Interviewer: The target is a putative transcription regulator of the mTERF family from Hologalegina, possibly just one domain of it. Its site spans several helices and neighbouring loops, and the binder is an 81-residue miniprotein.

Target sequence: MSKKLWDEKVDTFKKWGWSDENIVEAFRSQPNLMLVSIDKINLVMSFWVNQLDWNSLELAKFPNMFCYSLHKRIIPRASVWQFLLIKGLRQKNASLVTPFTCSENSFLNKFVFSFKEESDYLLKLHEEKMKFANTKNIGMPSTKCVNSHPICLLGRSERKEAICLESGGH

Starting binder: MLFEKFAELAKKFNGDSDAIIEYLIKKDPDISEESAYIILVVIANLALGNINDDPDDYDDEDLENFKKQYAEAEKFLEEIE

Structure prediction before any mutation:
Amino acid sequence: MSKKLWDEKVDTFKKWGWSDENIVEAFRSQPNLMLVSIDKINLVMSFWVNQLDWNSLELAKFPNMFCYSLHKRIIPRASVWQFLLIKGLRQKNASLVTPFTCSENSFLNKFVFSFKEESDYLLKLHEEKMKFANTKNIGMPSTKCVNSHPICLLGRSERKEAICLESGGH
Amino acid sequence: MLFEKFAELAKKFNGDSDAIIEYLIKKDPDISEESAYIILVVIANLALGNINDDPDDYDDEDLENFKKQYAEAEKFLEEIE
């Protein structure tokens, strides 16, 4: 990796509001951060900030979020998390970091199987999102976003399942 | 030997990228900038133990790139011993 490419990655993080200190601390925590492509840095940052409404500076404390698989970890877990928020089973102010940094077994136990009535649907949602995820298309809305929000993890049918009488009306 | 040298550099500089690059340039003034930055990433990852992470944690493209970059840095460090 050239100094020019290194500096371009630094400038990419600065474009998202990171300071030099943020970049140094993130690199010390996860050096692979500087091996991730500029395209993936921008995709992950956009996904986290624009779709999940998180502060870009908080991501500097958790640089693994740029290295983790979008297909196998980030998108499936974020979809489950968003379903739980819509259904009222999780608080909006709960940290998003723990669901994404824990082991797969810990995630499934805490956020899927702990909700006995929803567990079959949540597991299916998680598995379907693992198959559907494409890093280059993550910024694109799913079909049937029903409100003015430009990007969502859940489509119309999945949002209806979270809200409607059969899953949440009881 | 090479692993021990990597661990010493990472500890000595506490992952300070500029300090590690300056040290490498002082040791071999003809080192290319590209080689120095690759070595920096390898040294930092070896010190943190990241290179043997679960491959299911990563996208295949990233994992292939990580392994390629580590192999290139290891070759370079063997040459400067």

How do they meet?

Designer: The structures are modelled, so every contact and effect on binding is a prediction, not a measurement. The binder's third helix lies across the target's W6, F27, P31 and L35. The following loop and fourth helix bring acidic side chains to the target's K40, K72 and R73. Replacements always name binder residues, and each candidate is compared with the reference, the best design so far.

Interviewer: Take S17A+E34D. S17 grazes the target's W6 and F27, and E34 rests against its M1.

Designer: It scores level with the reference, which stays. A17 has no lasting contact, while D34 meets the target's M1 and S2. A shorter acid apparently serves here.

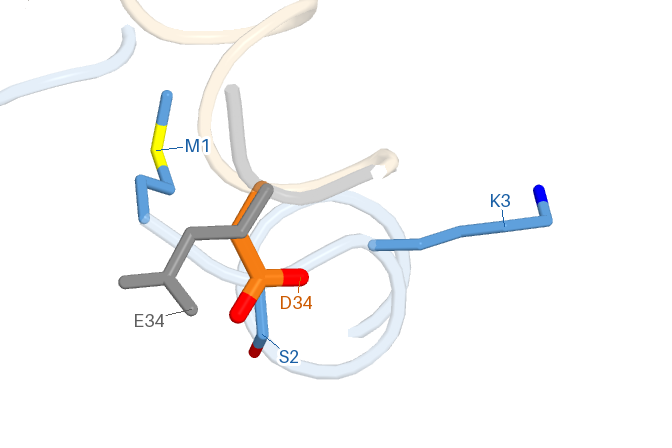
E34D beside the target's M1, S2 and K3, with the old side chain gray, the new one orange and target residues blue. Each close-up shows one of several predicted models, with close polar atoms joined by dashes; the discussion ignores those that don't recur across predictions.

Interviewer: What about N45S+N65K? N45 sits against the target's P31 and hydrogen-bonds to N32, while N65 bonds to the backbone of L35.

Designer: This scores below the reference, with no reliable placement on the target. Serine may be too short to cover P31, though lysine could share the blame.

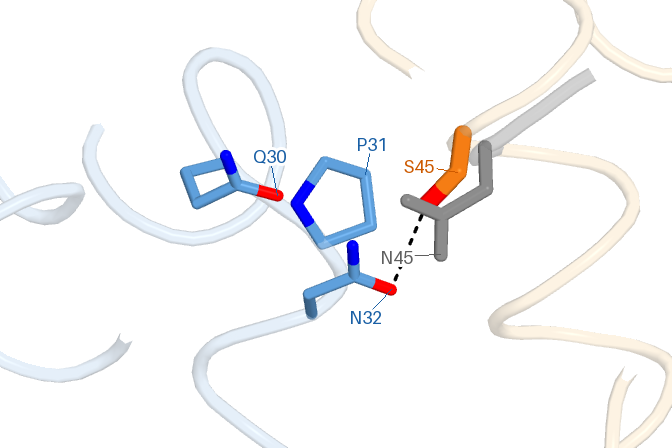
N45S with the target's Q30, P31 and N32.

Interviewer: S17E+Y70I changes that lightly touching serine and a tyrosine hydrogen-bonded to the target's N32.

Designer: It falls far below, and its position is uncertain. Isoleucine cannot make that bond, and glutamate may bring charge too near the target's aromatic rings.

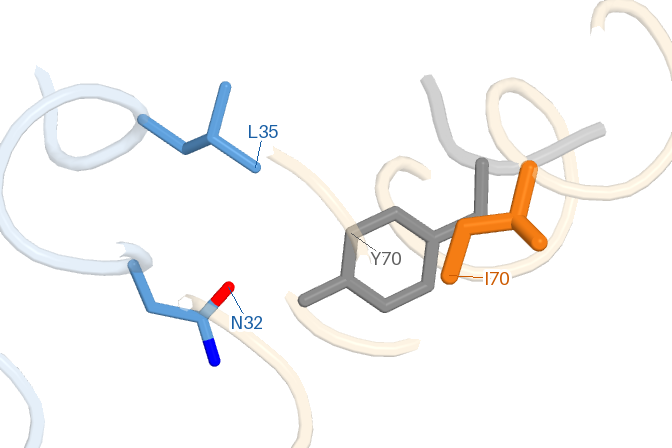
Y70I, laid onto the earlier design's pose, with the target's N32 and L35.

Interviewer: And D16N+Y58K? D16 brushes the target's R28; Y58 leans on C67 and makes a backbone hydrogen bond to K72.

Designer: The pair scores below the reference. N16 has no regular partner, and K58 only skims the target's C67, S69 and K72. Lysine probably suits this positive region less than an aromatic ring does.

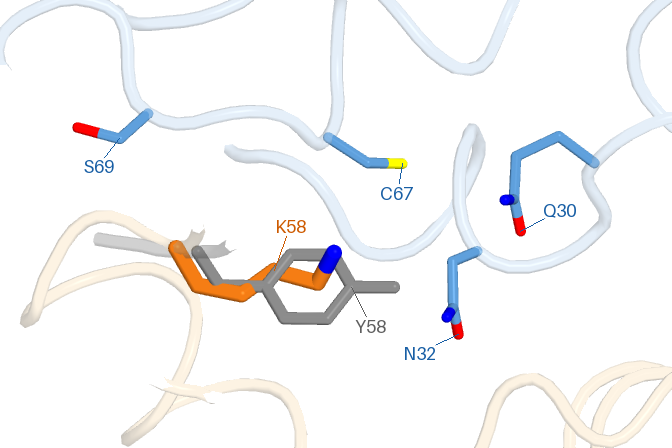
Y58K with the target's Q30, N32, C67 and S69.

Interviewer: Consider D59G+F66H. D59 forms a salt bridge with the target's K40 and a hydrogen bond with S69. F66 lies against N32 and L35.

Designer: That scores far below, without a dependable binding arrangement. Glycine removes the charge and histidine makes the ring more polar, so either could be responsible.

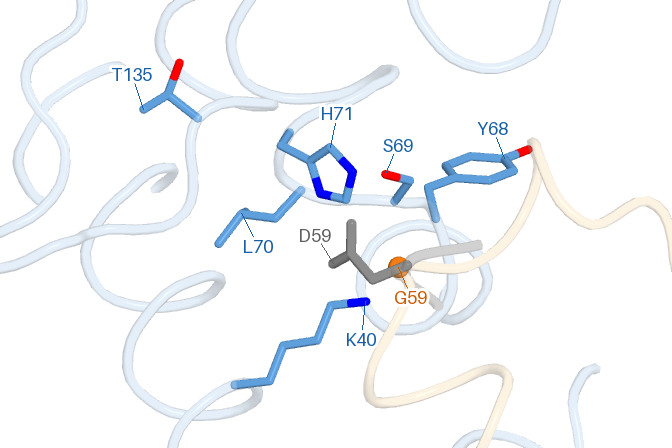
D59G with target residues including K40, Y68 and S69.

Interviewer: In V41R+P55V, the valine nestles against the target's P31 and L35, and the proline just reaches K72.

Designer: It comes in below the reference, with no clear pose. A long, charged arginine seems ill suited to that nonpolar patch, and losing proline may loosen the loop.

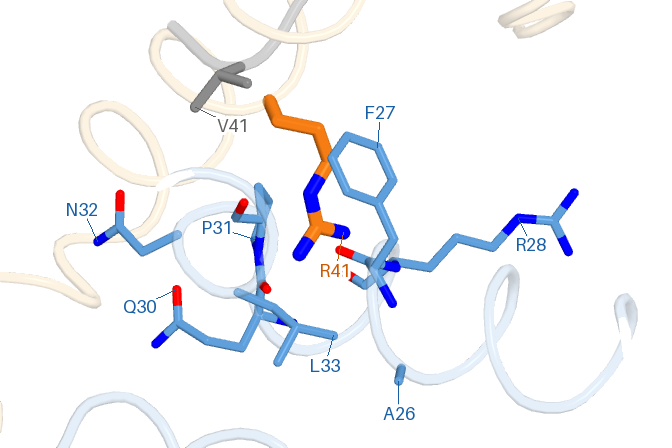
V41R, laid onto the earlier design's pose, with target residues including F27, P31 and N32.

Interviewer: How does E33V+Y70Q fare? E33 touches the target's K3, and Y70 bonds to N32.

Designer: It scores below. V33 still meets K3, but Q70 holds no steady contact. The cost may lie in losing the tyrosine's reach or the acid near a lysine.

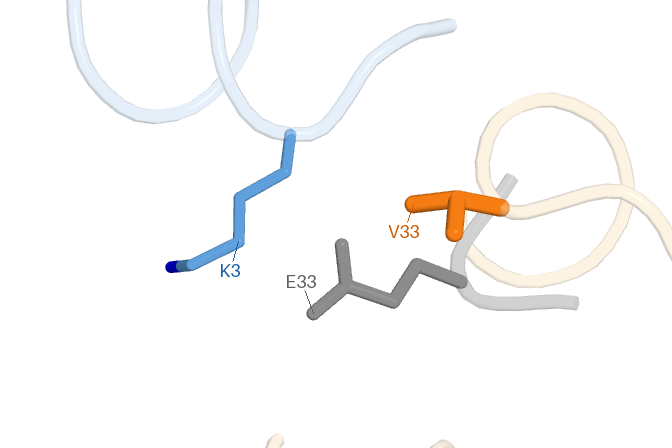
E33V beside the target's K3.

Interviewer: P55A+D59N revisits the proline near the target's K72 and the aspartate holding K40 and S69.

Designer: The candidate lands far below, and its placement is unresolved. Asparagine keeps roughly the shape of aspartate without the charge, which suggests the salt bridge matters. Neither D59 replacement comes alone, however.

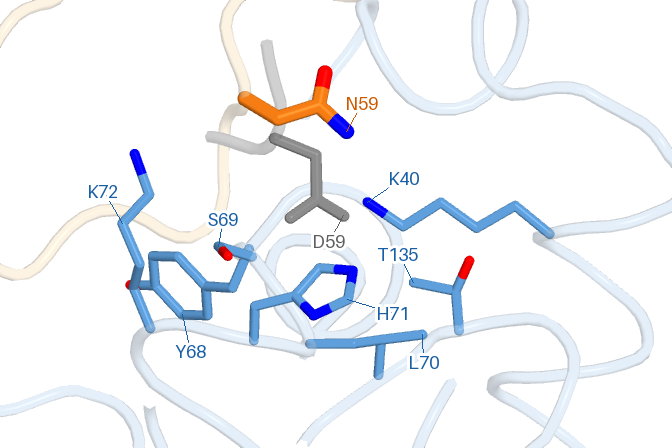
D59N, laid onto the earlier design's pose, with target residues including K40, S69 and K72.

Interviewer: Now N65R+Y70L, at the residues that hydrogen-bond to the target's L35 backbone and N32.

Designer: This scores below the reference and yields no trustworthy pose. Leucine lacks a hydroxyl, and arginine, like lysine earlier, may be unwelcome on a face approaching the target's K40.

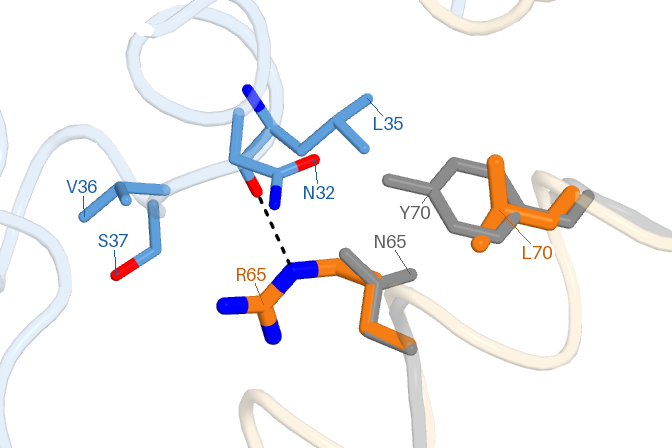
N65R+Y70L with the target's N32, L35, V36 and S37.

Interviewer: What of I38V+D62E? I38 grazes the target's M1, and D62 pairs with K40.

Designer: Conservative as both are, the candidate scores below, and its docking is uncertain. The salt bridge may depend on side-chain length, or valine may fill too little space. The starting design remains the reference.

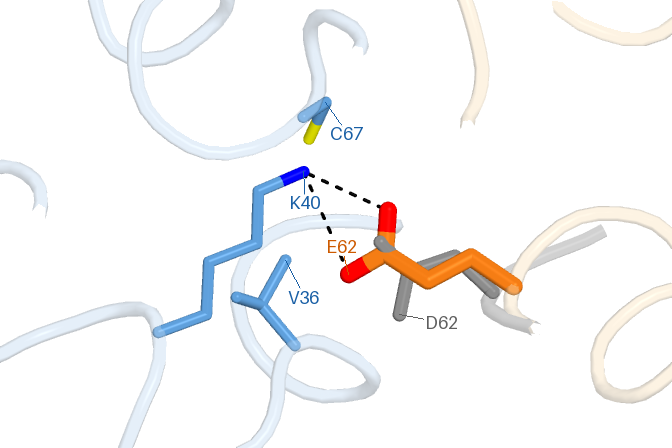
D62E with the target's V36, K40 and C67.

Interviewer: I38Y+Q69A changes the same isoleucine and a glutamine resting on the target's L35.

Designer: It scores far above and becomes the reference. Y38 now lies against L35, which A69 only brushes. Plausibly the ring covers that leucine better, with alanine making room, though neither replacement is isolated. The binder's E33 loosens from K3 and its Y70 loses the bond to N32, so that bond looks dispensable here.

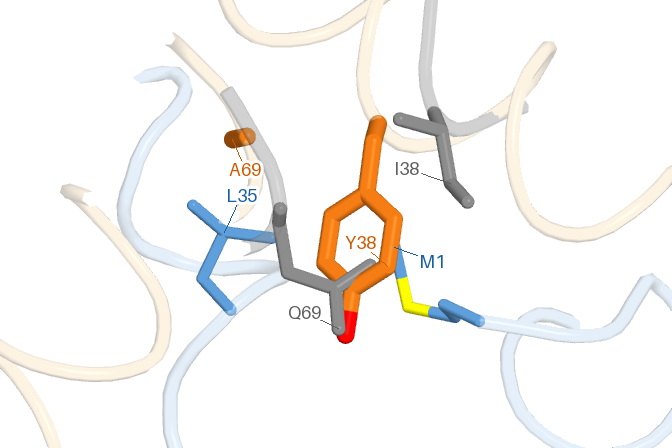
I38Y+Q69A with the target's M1 and L35.

Interviewer: On that reference, try N14E+D57K. N14 makes a backbone hydrogen bond to the target's R28. D57 bonds backbone to backbone with S69 and forms a salt bridge with R73.

Designer: The result is far below, and the binder shifts. E14 loses its contact. K57 keeps the backbone bond and touches Y68, but sets positive charge beside R73, a likely source of repulsion. The binder's D54 pairs with R73 instead, while its Y37, Y38 and A44 each lose packing.

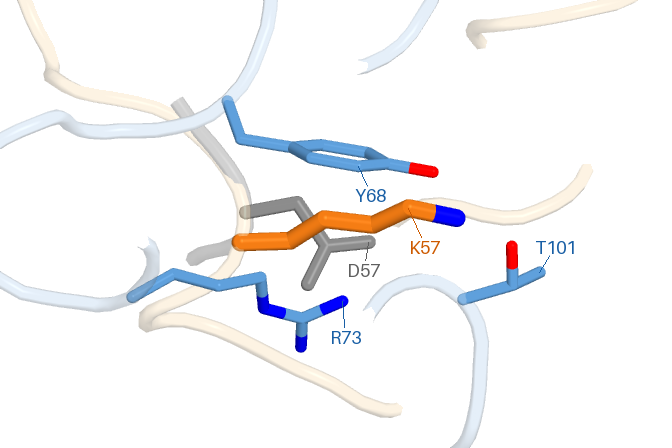
D57K with the target's Y68, R73 and T101.

Interviewer: And E33Y+E61D? E33 now only skims the target's first three residues, and E61 skims S37.

Designer: It also scores far below. Y33 lightly touches the target's M1 and K3, D61 has no steady partner, and the binder's Y37 loses M1. Such small changes hardly explain the size of the drop.

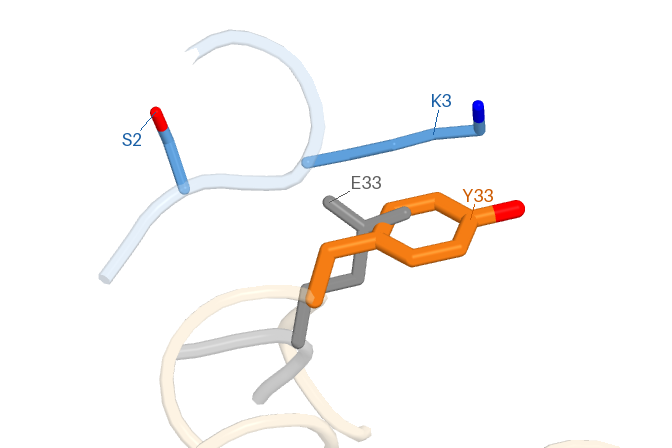
E33Y beside the target's S2 and K3.

Interviewer: V42G+E78K alters two residues with no regular target contact.

Designer: This one scores above and is carried forward as the reference. Neither new residue engages the target. Elsewhere, the binder's F13 gains contact with F27, S17 with W6, and D18 forms a salt bridge with K3, while N65 loses its bond to L35. The helices may settle differently, but that indirect effect is an inference.

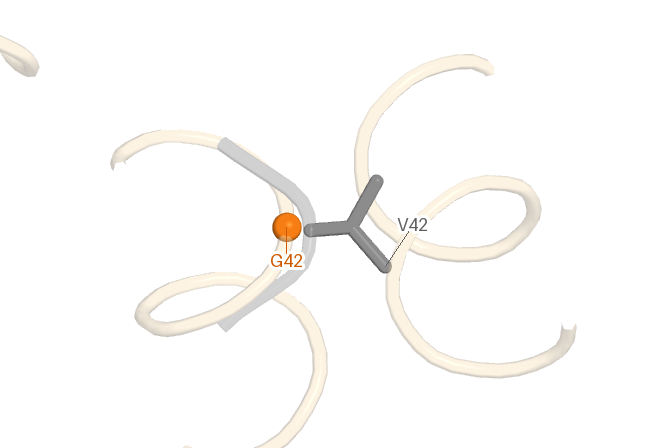
V42G, with no target residue close enough to be drawn.

Interviewer: Next is G15R+N45Y. G15 brushes the target's V24, and N45 meets P31 and bonds to N32.

Designer: It about ties, so the reference stands. R15 finds no partner, while Y45 spreads over the target's Q30, P31 and N32. The binder's P55 gains a backbone bond to K72, and Y70 regains N32. Broader packing may offset the lost asparagine bond.

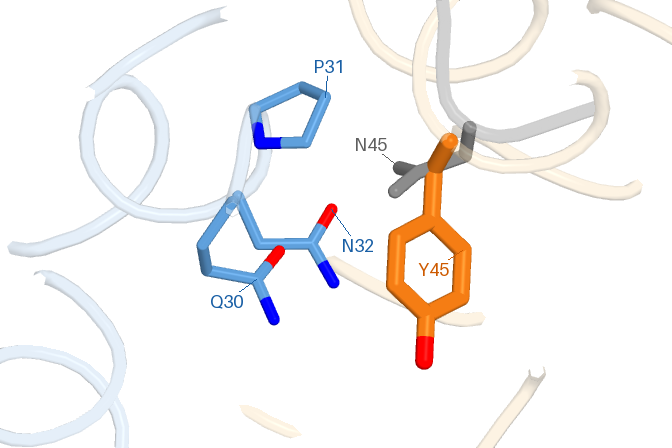
N45Y with the target's Q30, P31 and N32.

Interviewer: G15Y+A19K changes that glycine near the target's V24 and an alanine without steady contact.

Designer: The candidate scores about the same and is not kept. Y15 settles against the target's F27 and R28, while K19 stays unengaged. Added contact at this edge brings no evident predicted benefit.

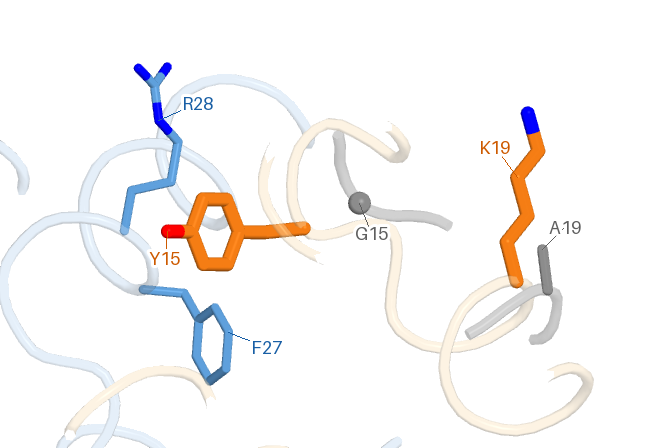
G15Y+A19K with the target's F27 and R28, the old binder laid onto the new pose.

Interviewer: What about E34D+I51P? E34 rests on the target's M1; I51 has no lasting contact.

Designer: That scores below the reference. D34 only grazes the target's L5, and P51 stays unengaged. The binder's Y37 moves from M1 and K3 toward M34 and L35, and E33 loses a bond to K3's backbone. Since E34D is tolerated earlier, proline may be distorting the loop, although the background also differs.

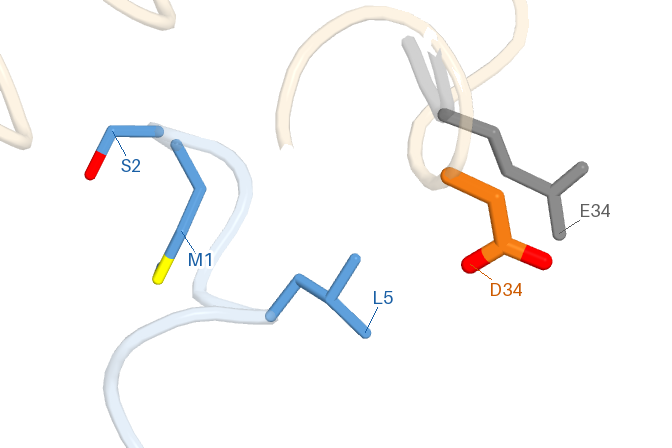
E34D with the target's M1, S2 and L5.

Interviewer: Then F13I+D57P. F13 lies against the target's W6 and F27, and D57 holds S69 and R73.

Designer: It scores below too. I13 loses both aromatic partners. P57 retains the S69 backbone bond and touches Y68, but cannot form the salt bridge. Either loss could contribute, and contacts around the target's K3 weaken as well.

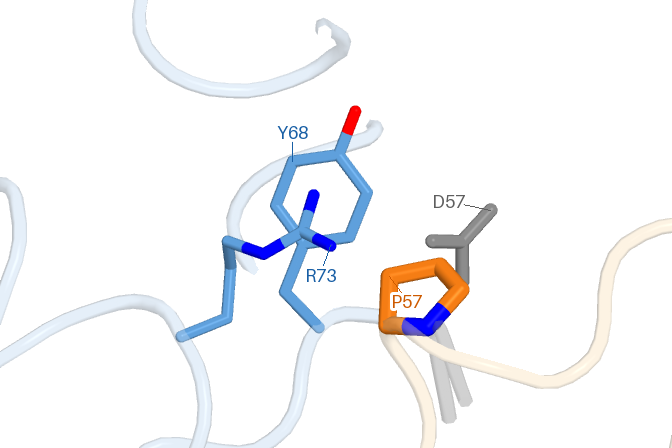
D57P with the target's Y68 and R73.

Interviewer: Which design is best overall?

Designer: The one carrying I38Y+Q69A+V42G+E78K. It scores far above the start, and its interface is confidently predicted.

Final binder: MLFEKFAELAKKFNGDSDAIIEYLIKKDPDISEESAYYILVGIANLALGNINDDPDDYDDEDLENFKKAYAEAEKFLKEIE

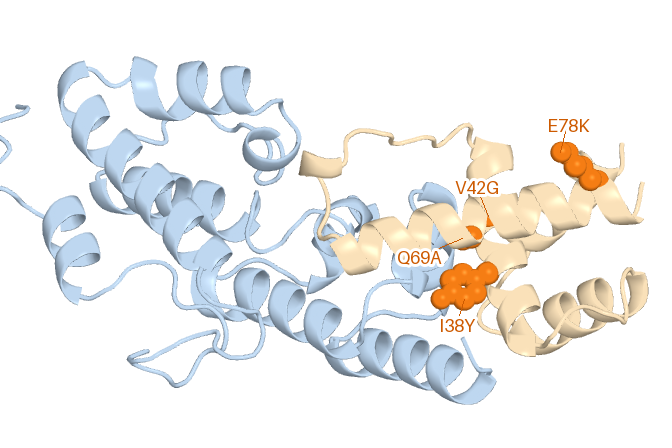
The whole final complex, with the target pale blue, the binder pale orange and side chains differing from the start as orange spheres.

Interviewer: What does this target want from a binder?

Designer: The predictions favor nonpolar cover for the target's W6, F27, P31 and L35, supplied by the binder's F13, Y37, L40, V41, A44, L48 and F66, plus tyrosine at 38 alongside a small residue at 69. Binder position 45 accepts asparagine or tyrosine, and aromatic Y58 suits the target's C67 and Y68.

Around that patch they favor acids facing positive target residues: D57 at R73, D59 and D62 at K40, and D18 at K3. They disfavor neutralizing or reversing the loop's charges, lengthening D62, removing the rings at 13, 58 or 66, and putting arginine at 41. Because replacements come in pairs, each single-position preference remains an inference.